# Reading a Helical Binder Against 8-oxo-dGTP Diphosphatase, One Substitution at a Time

Target, 8-oxo-dGTP diphosphatase from Bacillota: MVVTAALIEKDKRVLITQRKADTSQPLKWEFPGGKLEFGETPEHCLFREIQEELNVLIAIKGVFDVVSHIYGDTQVILICYRCSYISGKLMPLECCAFEWATPENILQYDLAAADIPVARKWSSRRLTISPKG

Starting design, a 90-residue minibinder: DDDDDDDDDDEAVVVTNLDLMLDTLEYYLEKGDFKGAVRLLRQIAENSPEAAEEAIAFLEEYAEDYGVDVSPLAEEVLEFFERRRRRRQQ

Predicted structure:
């Protein structure tokens, strides 16, 4: 199963969303995105899912990380793209909530297991290069 | 990582995103989600008039090539297109 995710940065923060209670990972926090549908490219999937879920347009810069994770008998390949916010009023159309997390606090959220490696990588990079600016 | 990647991509982003915008517009039309299509077209127009022109041309071609009824969008698309054509007369 291929899942796309957006690492959407703004003002040195990253956007995370909270899953609804009636989902497979209830109330877990994650990078926004969704499952690849038949006939979509990963970039199209991501652009569409962000517009549907959050009502925003993003620029996709490139791949930040690819994570393989196993939830029981399902293997997930998570493709996380570096993105920037372009426009739109941010609205939680398909999630329970959203927050702009900092490098210092992102690992305090109850993140979905597949998203943890991405969050660690992003947080570590931002904390180690911040003095250079 | 030393550089902010975001600063370099304005023109490349517009070109890359046009394909994604058109693919997403087609996705909405195929599902019959005309509300989603209108919302996306408005977001495109607010961000890039050039991309909005390409999206409108795509809609017109889609209706002709595939025999798809875009009547729910036709009034909004035609008004938008006519206003753009009048403003371009210079």
């Amino acid at each position: 199963m291929v899942v796309t995710a957006a690492l959407i940065e703004k003002d040195k923060r990253v956007l995370i969303t909270q899953r609804k209670a009636d989902t497979s990972q209830p109330l877990k926090w994650e990078f926004p995105g969704g499952k690849l549908e038949f006939g979509e490219t990963p970039e199209h999937c991501l652009f569409r899912e962000i517009q549907e879920e959050l009502n925003v347009l993003i620029a996709i810069k490139g791949v930040f990380d690819v994570v393989s994770h196993i939830y029981g008998d399902t293997q997930v390949i998570l493709i996380c793209y570096r993105c920037s916010y372009i426009s739109g009023k941010l609205m939680p159309l398909e999630c329970c909530a959203f927050e702009w997390a900092t490098p210092e606090n992102i690992l305090q959220y109850d993140l979905a297991a597949a998203d943890i490696p991405v969050a660690r990588k992003w947080s570590s990079r931002r904390l180690t290069i911040s003095p250079k600016g | 990582d030393d550089d902010d990647d975001d600063d370099d991509d304005d023109e490349a982003v517009v070109v890359t995103n046009l394909d994604l915008m058109l693919d997403t517009l087609e996705y909405y039309l195929e599902k019959g989600d005309f509300k989603g299509a209108v919302r996306l077209l408005r977001q495109i127009a607010e961000n890039s008039p050039e991309a909005a022109e390409e999206a409108i041309a795509f809609l017109e071609e889609y209706a002709e090539d595939y025999g798809v009824d875009v009547s729910p969008l036709a009034e909004e698309v035609l008004e938008f297109f006519e206003r753009r054509r009048r403003r371009r007369q210079q």

The target belongs to a family of enzymes that clear oxidized nucleotides from the cell's supply. The site in question centers on a target helix carrying Glu43, His44, Phe47, Arg48, Gln51 and Glu52. Beside it lie strand residues, among them Leu57, Ile60, Arg82, Ile86 and Ser87, and loop residues such as Glu37, Asn55, Leu93 and Glu94. It is a mixed surface: acidic patches, a few greasy spots, and polar groups between them.

Everything below, structures and outcomes alike, is computed by a model, and no experiment has tested it. Each mutant is compared with the best design so far, which at first is the starting design.

## Threonine in place of Asp23, tryptophan in place of Thr24

Both positions are on the binder's helix 2. What happens when a charge gives way to a small polar group and, next door, a small residue becomes a very large one?

Result: the pair is predicted to impair binding, and the best design so far stays as it was. Neither the starting design nor this mutant has a pose reliable enough to read contacts from, so the structures don't explain the drop.

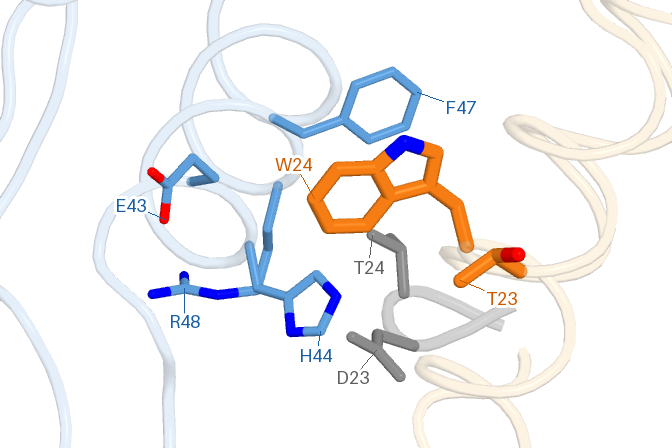
Close-up of threonine at 23 and tryptophan at 24, with old side chains gray, new ones orange, and the target's Glu43, His44, Phe47 and Arg48 blue. Throughout, dashed lines are the polar contacts of just the one model drawn; some don't hold up in repeat predictions, and the text doesn't count them.

## Arginine in place of Tyr27, glycine in place of Leu40

Tyr27 is on helix 2 and Leu40 on helix 3. Can the binder trade an aromatic ring for a positive charge while also giving up a greasy side chain?

Result: this mutant scores below the best design so far, which is kept. Again there is no trustworthy pose before or after, and the cause stays open.

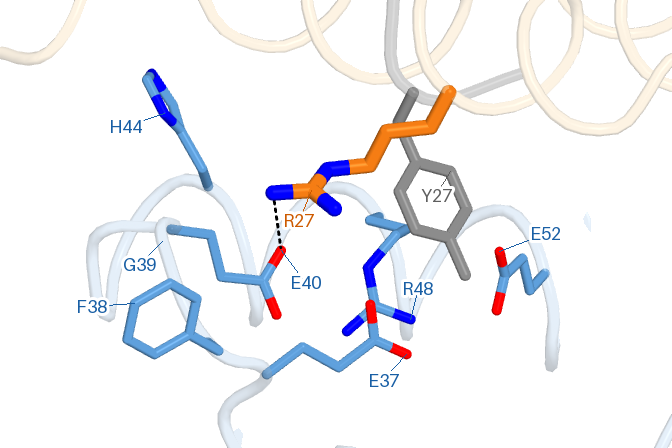
Close-up of arginine at 27, near the target's Glu37, Glu40, His44, Arg48 and Glu52.

## Arginine in place of Gly36

Position 36, on helix 3, starts with no side chain at all. What might a long, positively charged one do there?

Result: a predicted gain, and this mutant becomes the best design so far. The model now settles on a readable pose, in which the binder's Arg36 lies against the target's Glu52 and forms a salt bridge with Glu94. A likely reason is charge: a positive side chain suits this acidic corner of the target.

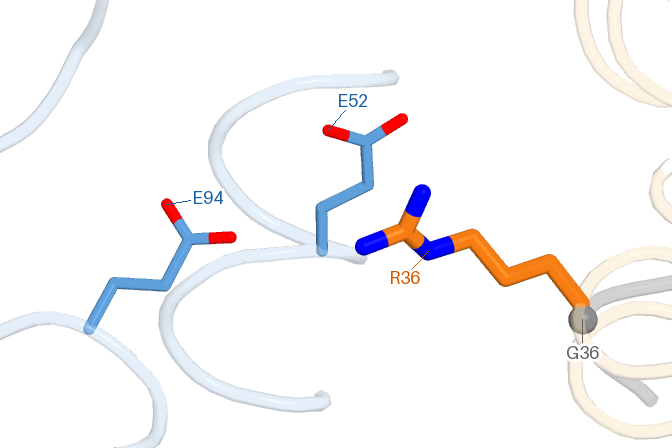
Close-up of arginine at 36 with the target's Glu52 and Glu94.

## Asparagine in place of Asp23, leucine in place of Tyr28

Both substitutions fall on helix 2. One removes a charge, the other swaps an aromatic ring for a smaller greasy side chain. Does the helix still hold its place?

Result: predicted affinity falls sharply, and the best design so far is unchanged. In that design, Asp23 packs against the target's His44 and also hydrogen-bonds to it through the binder's backbone. Tyr28 lies on Arg48 and Glu52 and hydrogen-bonds to Gln51 and Glu52. In the mutant the pose is no longer reliable. Losing the ring at 28 may matter, but the two substitutions came together and can't be separated.

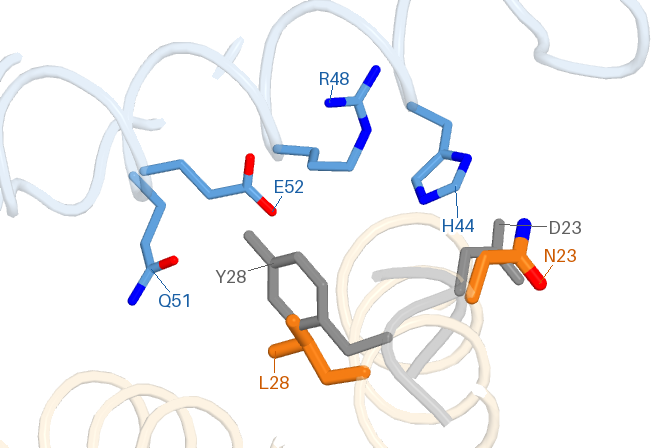
Close-up of leucine at 28 and asparagine at 23, with the target's His44, Arg48, Gln51 and Glu52.

## Phenylalanine in place of Met21 and of Tyr27

On helix 2, a flexible greasy side chain becomes a ring, and a tyrosine loses only its hydroxyl. Is that hydroxyl worth anything?

Result: the pair is computed to be unfavorable and is not carried forward. Beforehand, Met21 packs on the target's Phe47, while Tyr27 touches Glu37, His44 and Arg48 and hydrogen-bonds to Glu37. Afterward, neither position can be read with confidence. Phenylalanine cannot make that hydrogen bond, which may contribute, though the change at Met21 may be just as much to blame.

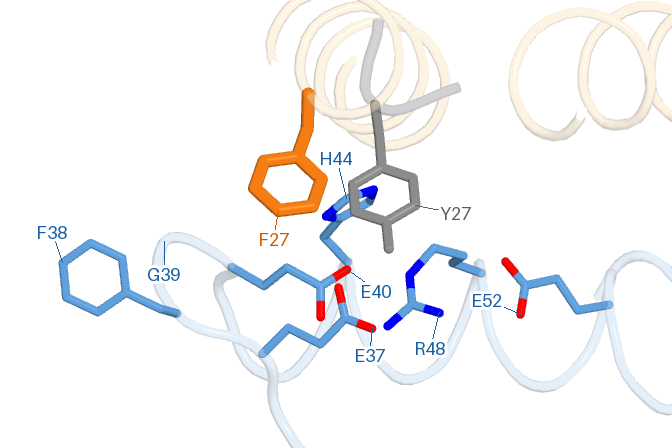
Close-up of phenylalanine at 27, laid onto the earlier design's pose, with the target's Glu37, Glu40, His44, Arg48 and Glu52.

## Aspartate in place of Arg87

Arg87 sits in helix 5, near the end of the chain. Does reversing its charge register?

Result: predicted affinity is essentially unchanged, and the best design so far stays. Neither side chain makes a lasting contact with the target, which fits the flat outcome.

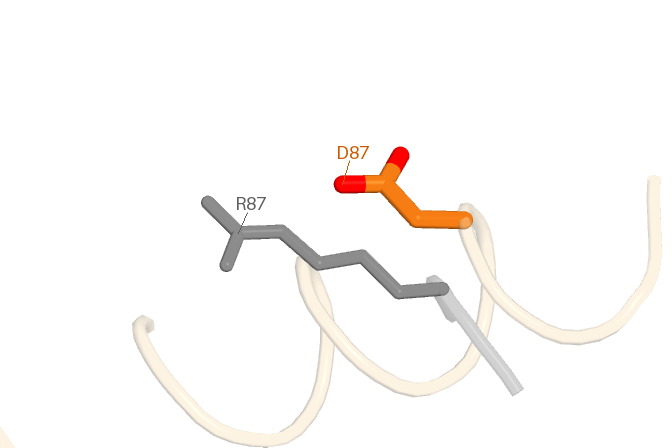
Close-up of aspartate at 87, where no target residue is close enough to be drawn.

## Glutamate in place of Asp6 and of Asp8

These two positions are in helix 1, within a run of aspartates. Does a slightly longer acid with the same charge make a difference?

Result: the mutant scores level with the best design so far, which is retained. No stable contact appears at either position before or after, and the charge is the same, so little change is to be expected.

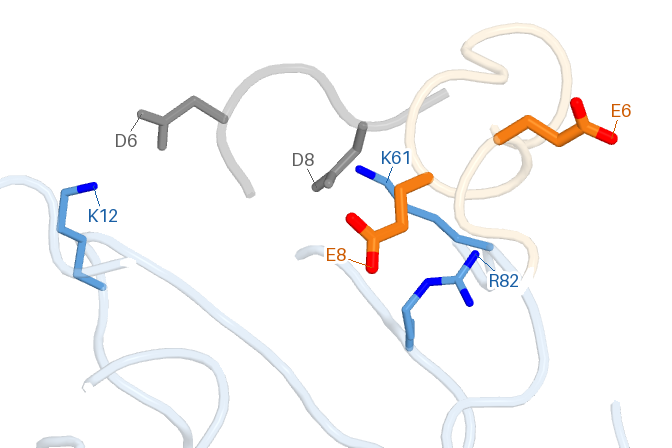
Close-up of glutamate at 8 and 6, with the target's Lys12, Lys61 and Arg82.

## Leucine in place of Asp23, asparagine in place of Gln43

On helix 2 an acid becomes a greasy side chain; on helix 3 an amide is shortened by one carbon. How do these two fare together?

Result: this mutant is predicted to improve binding and becomes the best design so far. Leu23 still packs on the target's His44, though the backbone hydrogen bond there is gone. Gln43 had hydrogen-bonded to Gln51 and to the backbone of Asn55 while resting on Leu57. Asn43 keeps all of that, adds a hydrogen bond to the Asn55 side chain, and gains one from its own backbone to Ser87. Nearby, the binder's Asn47 now packs on Ile86, while Tyr28 loses its bond to Gln51. The shorter amide may simply fit this polar pocket better, but the pair shares the credit.

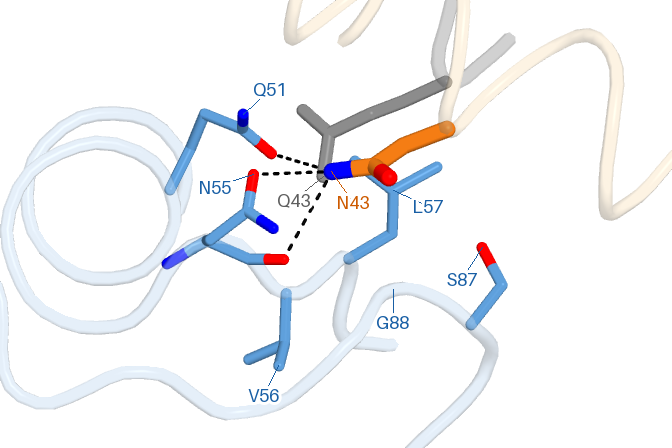
Close-up of asparagine at 43 with the target's Gln51, Asn55, Leu57, Ser87 and Gly88.

## Glycine in place of Leu20, leucine in place of Arg39

Helix 2 loses a side chain entirely, and helix 3 exchanges a charge for a greasy group. What does the interface make of it?

Result: a large predicted loss, so the best design so far stands. Leu20 had packed on the target's Glu43, His44 and Phe47, whereas Arg39 made only marginal contact with Gln51, Asn55 and Leu93. The mutant has no dependable pose. Glycine offers nothing to cover Phe47, a plausible cause, but Arg39 is not cleared.

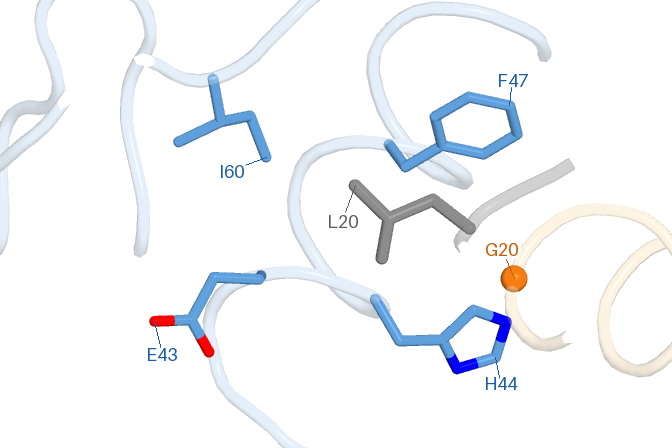
Close-up of glycine at 20 with the target's Glu43, His44, Phe47 and Ile60.

## Lysine in place of Tyr28

Position 28 on helix 2 is revisited, this time alone. Could a positive charge do the work of an aromatic ring?

Result: the lysine mutant scores far below the best design so far and is dropped. Tyr28 had packed on the target's Arg48 and Glu52, with a hydrogen bond to Glu52. Lys28 makes a salt bridge with Glu52, but the packing disappears. Asn43 also loses its hydrogen bond to Gln51 and its backbone bond to Ser87. One new salt bridge evidently doesn't compensate, perhaps because lysine brings a positive charge close to Arg48.

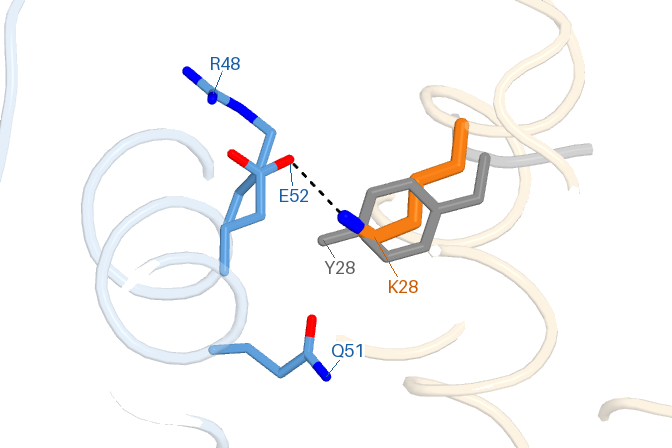
Close-up of lysine at 28 with the target's Arg48, Gln51 and Glu52.

## Tyrosine in place of Arg36, serine in place of Leu40

Both positions are on helix 3. Can a ring stand in for the arginine while a small polar group replaces the leucine?

Result: predicted affinity falls by a wide margin, and the substitutions are not kept. Arg36 had formed salt bridges with the target's Glu52 and Glu94, and Leu40 had covered Phe47 and Gln51. No clear pose survives. Tyrosine carries no positive charge to pair with those acids, a likely factor, though the loss of Leu40 may weigh as much.

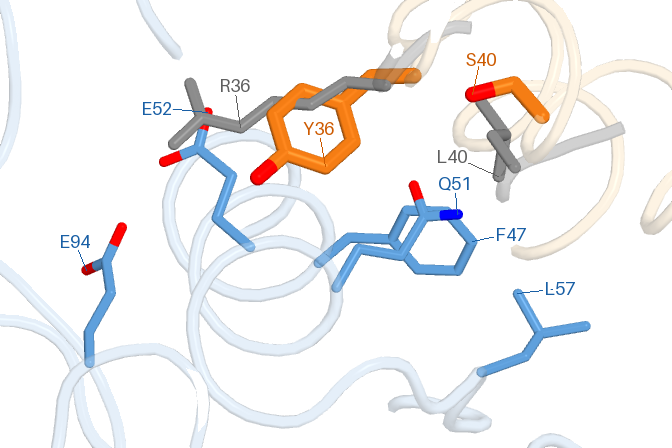
Close-up of tyrosine at 36 and serine at 40, with the target's Phe47, Gln51, Glu52, Leu57 and Glu94.

## Asparagine in place of Leu20, tyrosine in place of Thr24

Here helix 2 swaps a greasy side chain for a polar one, and a small residue for a bulky ring. Does either position tolerate the change?

Result: the pair is computed to be strongly unfavorable, leaving the best design so far in place. Leu20 had packed on Glu43, His44 and Phe47; Thr24 had hydrogen-bonded to His44 and packed on Phe47 and Arg48. The mutant's pose is too uncertain to read. A polar asparagine is probably a poorer partner for Phe47, but the bulk at 24 may share the blame.

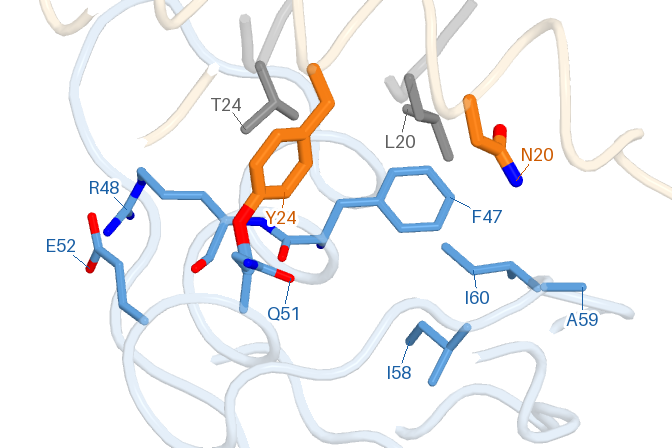
Close-up of tyrosine at 24 and asparagine at 20, with the target's Phe47, Arg48, Gln51, Glu52 and Ile60.

## Tyrosine in place of Leu40, alanine in place of Asn47

On helix 3, one side chain grows and another shrinks. Do the two balance out?

Result: a steep predicted loss, and nothing is carried forward. Leu40 had packed on the target's Phe47 and Gln51, and Asn47 on Ile86; the mutant shows no reliable contacts. Tyrosine may be too large for the space at 40, but this mutant alone can't say which substitution does the harm.

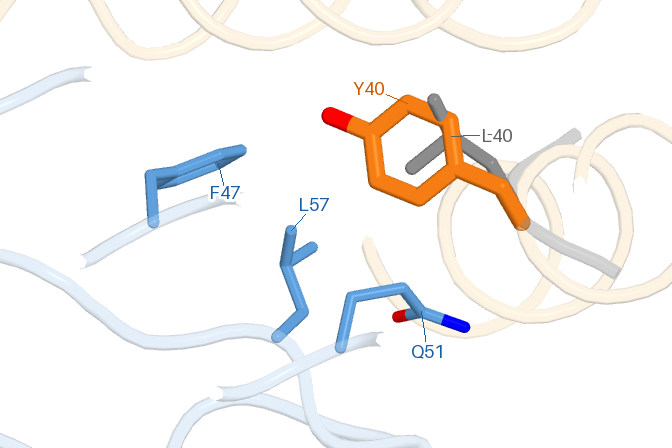
Close-up of tyrosine at 40 with the target's Phe47, Gln51 and Leu57.

## Alanine in place of Asn47

Now the same alanine is tried without the tyrosine. What does it do by itself?

Result: it is predicted to improve binding, and this mutant becomes the best design so far. Ala47 makes only light contact with the target's Ile86 and Ser87, where Asn47 had packed on Ile86, while the binder's Glu46 now rests on Ser87. A small, nonpolar residue may sit more easily beside Ile86. The comparison also points back to tyrosine at 40 as the source of the previous mutant's loss.

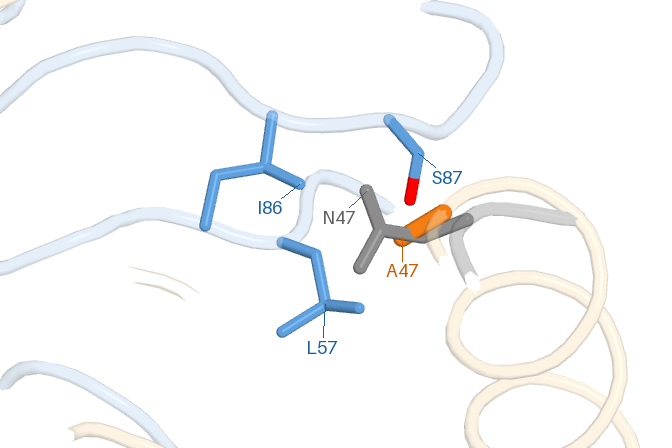
Close-up of alanine at 47 with the target's Leu57, Ile86 and Ser87.

## Alanine in place of Asn17, phenylalanine in place of Tyr28

Both are on helix 2. Position 28 keeps its ring but loses its hydroxyl, and position 17 shrinks. Is the ring enough?

Result: this mutant scores above its predecessor and is now the best design so far. Phe28 packs on the target's Arg48, Gln51 and Glu52, giving up the hydrogen bond to Glu52. Asn17 had packed on Ala59; Ala17 only grazes Phe47 and Ile86. Arg36 loses its salt bridge with Glu52. The ring at 28 seems to count for more than the hydroxyl, though the gain belongs to the pair.

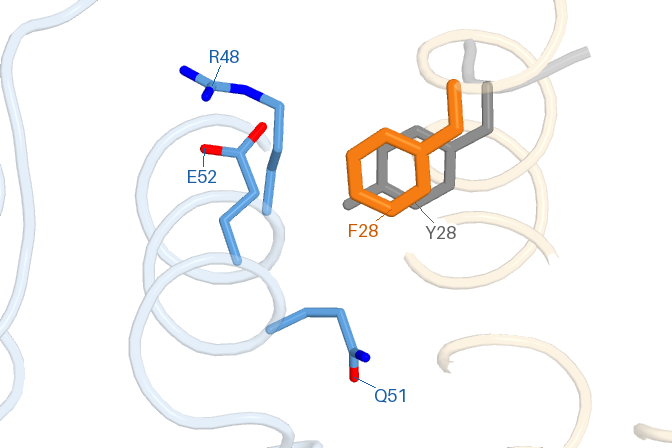
Close-up of phenylalanine at 28 with the target's Arg48, Gln51 and Glu52.

## Arginine in place of Asp10

Asp10 lies in helix 1 and has no steady contact with the target. Can a long, positive side chain find one?

Result: predicted affinity barely moves, and the best design so far remains. Arg10 just reaches the target's Ile86, Val13 packs there too, and Arg36 recovers its salt bridge with Glu52. Why these additions bring no benefit isn't clear from the contacts.

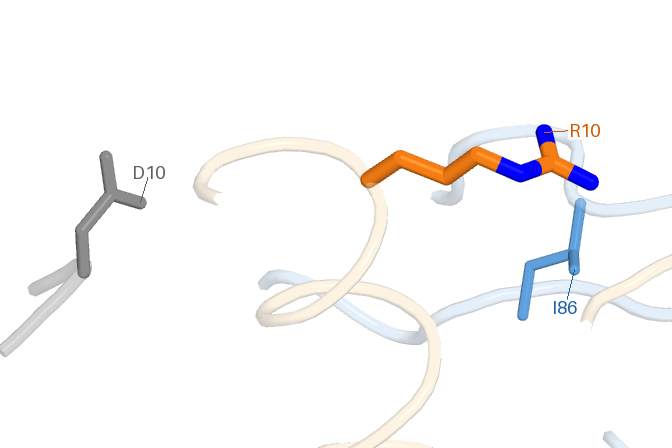
Close-up of arginine at 10 with the target's Ile86, the old binder laid onto the new pose.

## Leucine in place of Val13, valine in place of Ile44

Val13 is in a loop and Ile44 on helix 3. One greasy side chain grows by a carbon, the other shrinks by one. Does it matter?

Result: the pair is predicted to impair binding and is not kept. Locally, contacts increase: Leu13 packs on the target's Ala59 and Val44 on Leu57. Elsewhere, Tyr27 loses its packing on His44 and Phe28 its packing on Arg48. The local gains may come at the expense of helix 2, but which substitution is responsible is unknown.

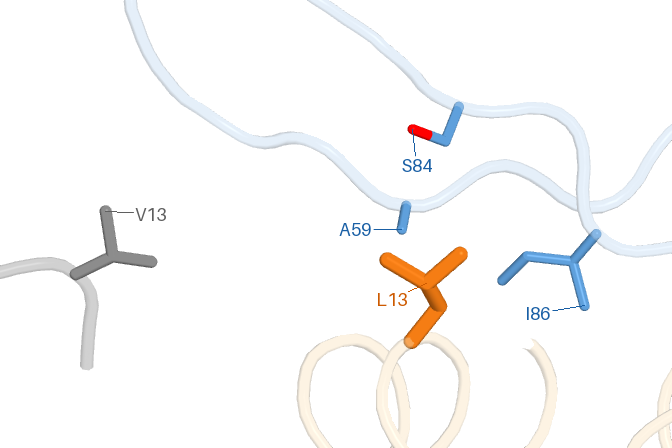
Close-up of leucine at 13 with the target's Ala59, Ser84 and Ile86, the old binder laid onto the new pose.

## The final design

The overall best is the mutant with alanine at 17 and phenylalanine at 28, which also carries Leu23, Arg36, Asn43 and Ala47. It scores far above the starting design, and its predicted interface is confident.

Final design: DDDDDDDDDDEAVVVTALDLMLLTLEYFLEKGDFKRAVRLLRNIAEASPEAAEEAIAFLEEYAEDYGVDVSPLAEEVLEFFERRRRRRQQ

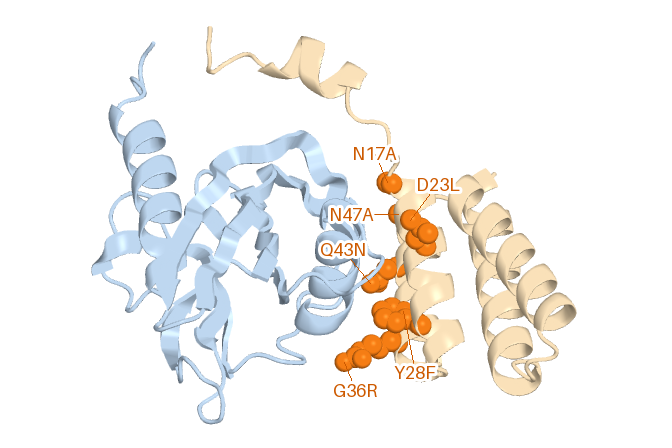
The whole final complex, with the target pale blue, the binder pale orange, and the side chains that differ from the start shown as orange spheres.

## What this target wants from a binder

The predictions favor two neighboring helices, each with its own job.

On helix 2, they favor greasy contact with the target's helix. Leu20 covers Phe47, and both glycine and asparagine there accompany large losses, though always alongside a second substitution. Position 28 favors an aromatic ring: phenylalanine does well, lysine alone does badly, and leucine fares badly in a pair. Tyr27, with its hydrogen bond to Glu37, looks worth keeping, since both mutants that change it score lower. Thr24 looks best left small, because tryptophan and tyrosine each appear in losing pairs. Leucine at 23 is acceptable in a winning pair.

On helix 3, position 36 favors a positive charge facing Glu52 and Glu94; this is among the clearest lessons, because arginine was tested there alone. Position 40 favors leucine: glycine, serine and tyrosine all go with losses, and the tyrosine result is the best isolated. Asn43 supplies a compact amide for Gln51 and Asn55, and alanine suits position 47.

The things to avoid are a positive charge at 28, bulk at 40 and, more tentatively, polar or missing side chains at 20. Substitutions tried at 6, 8, 10 and 87 hardly change the prediction, so effort is better spent on the two central helices.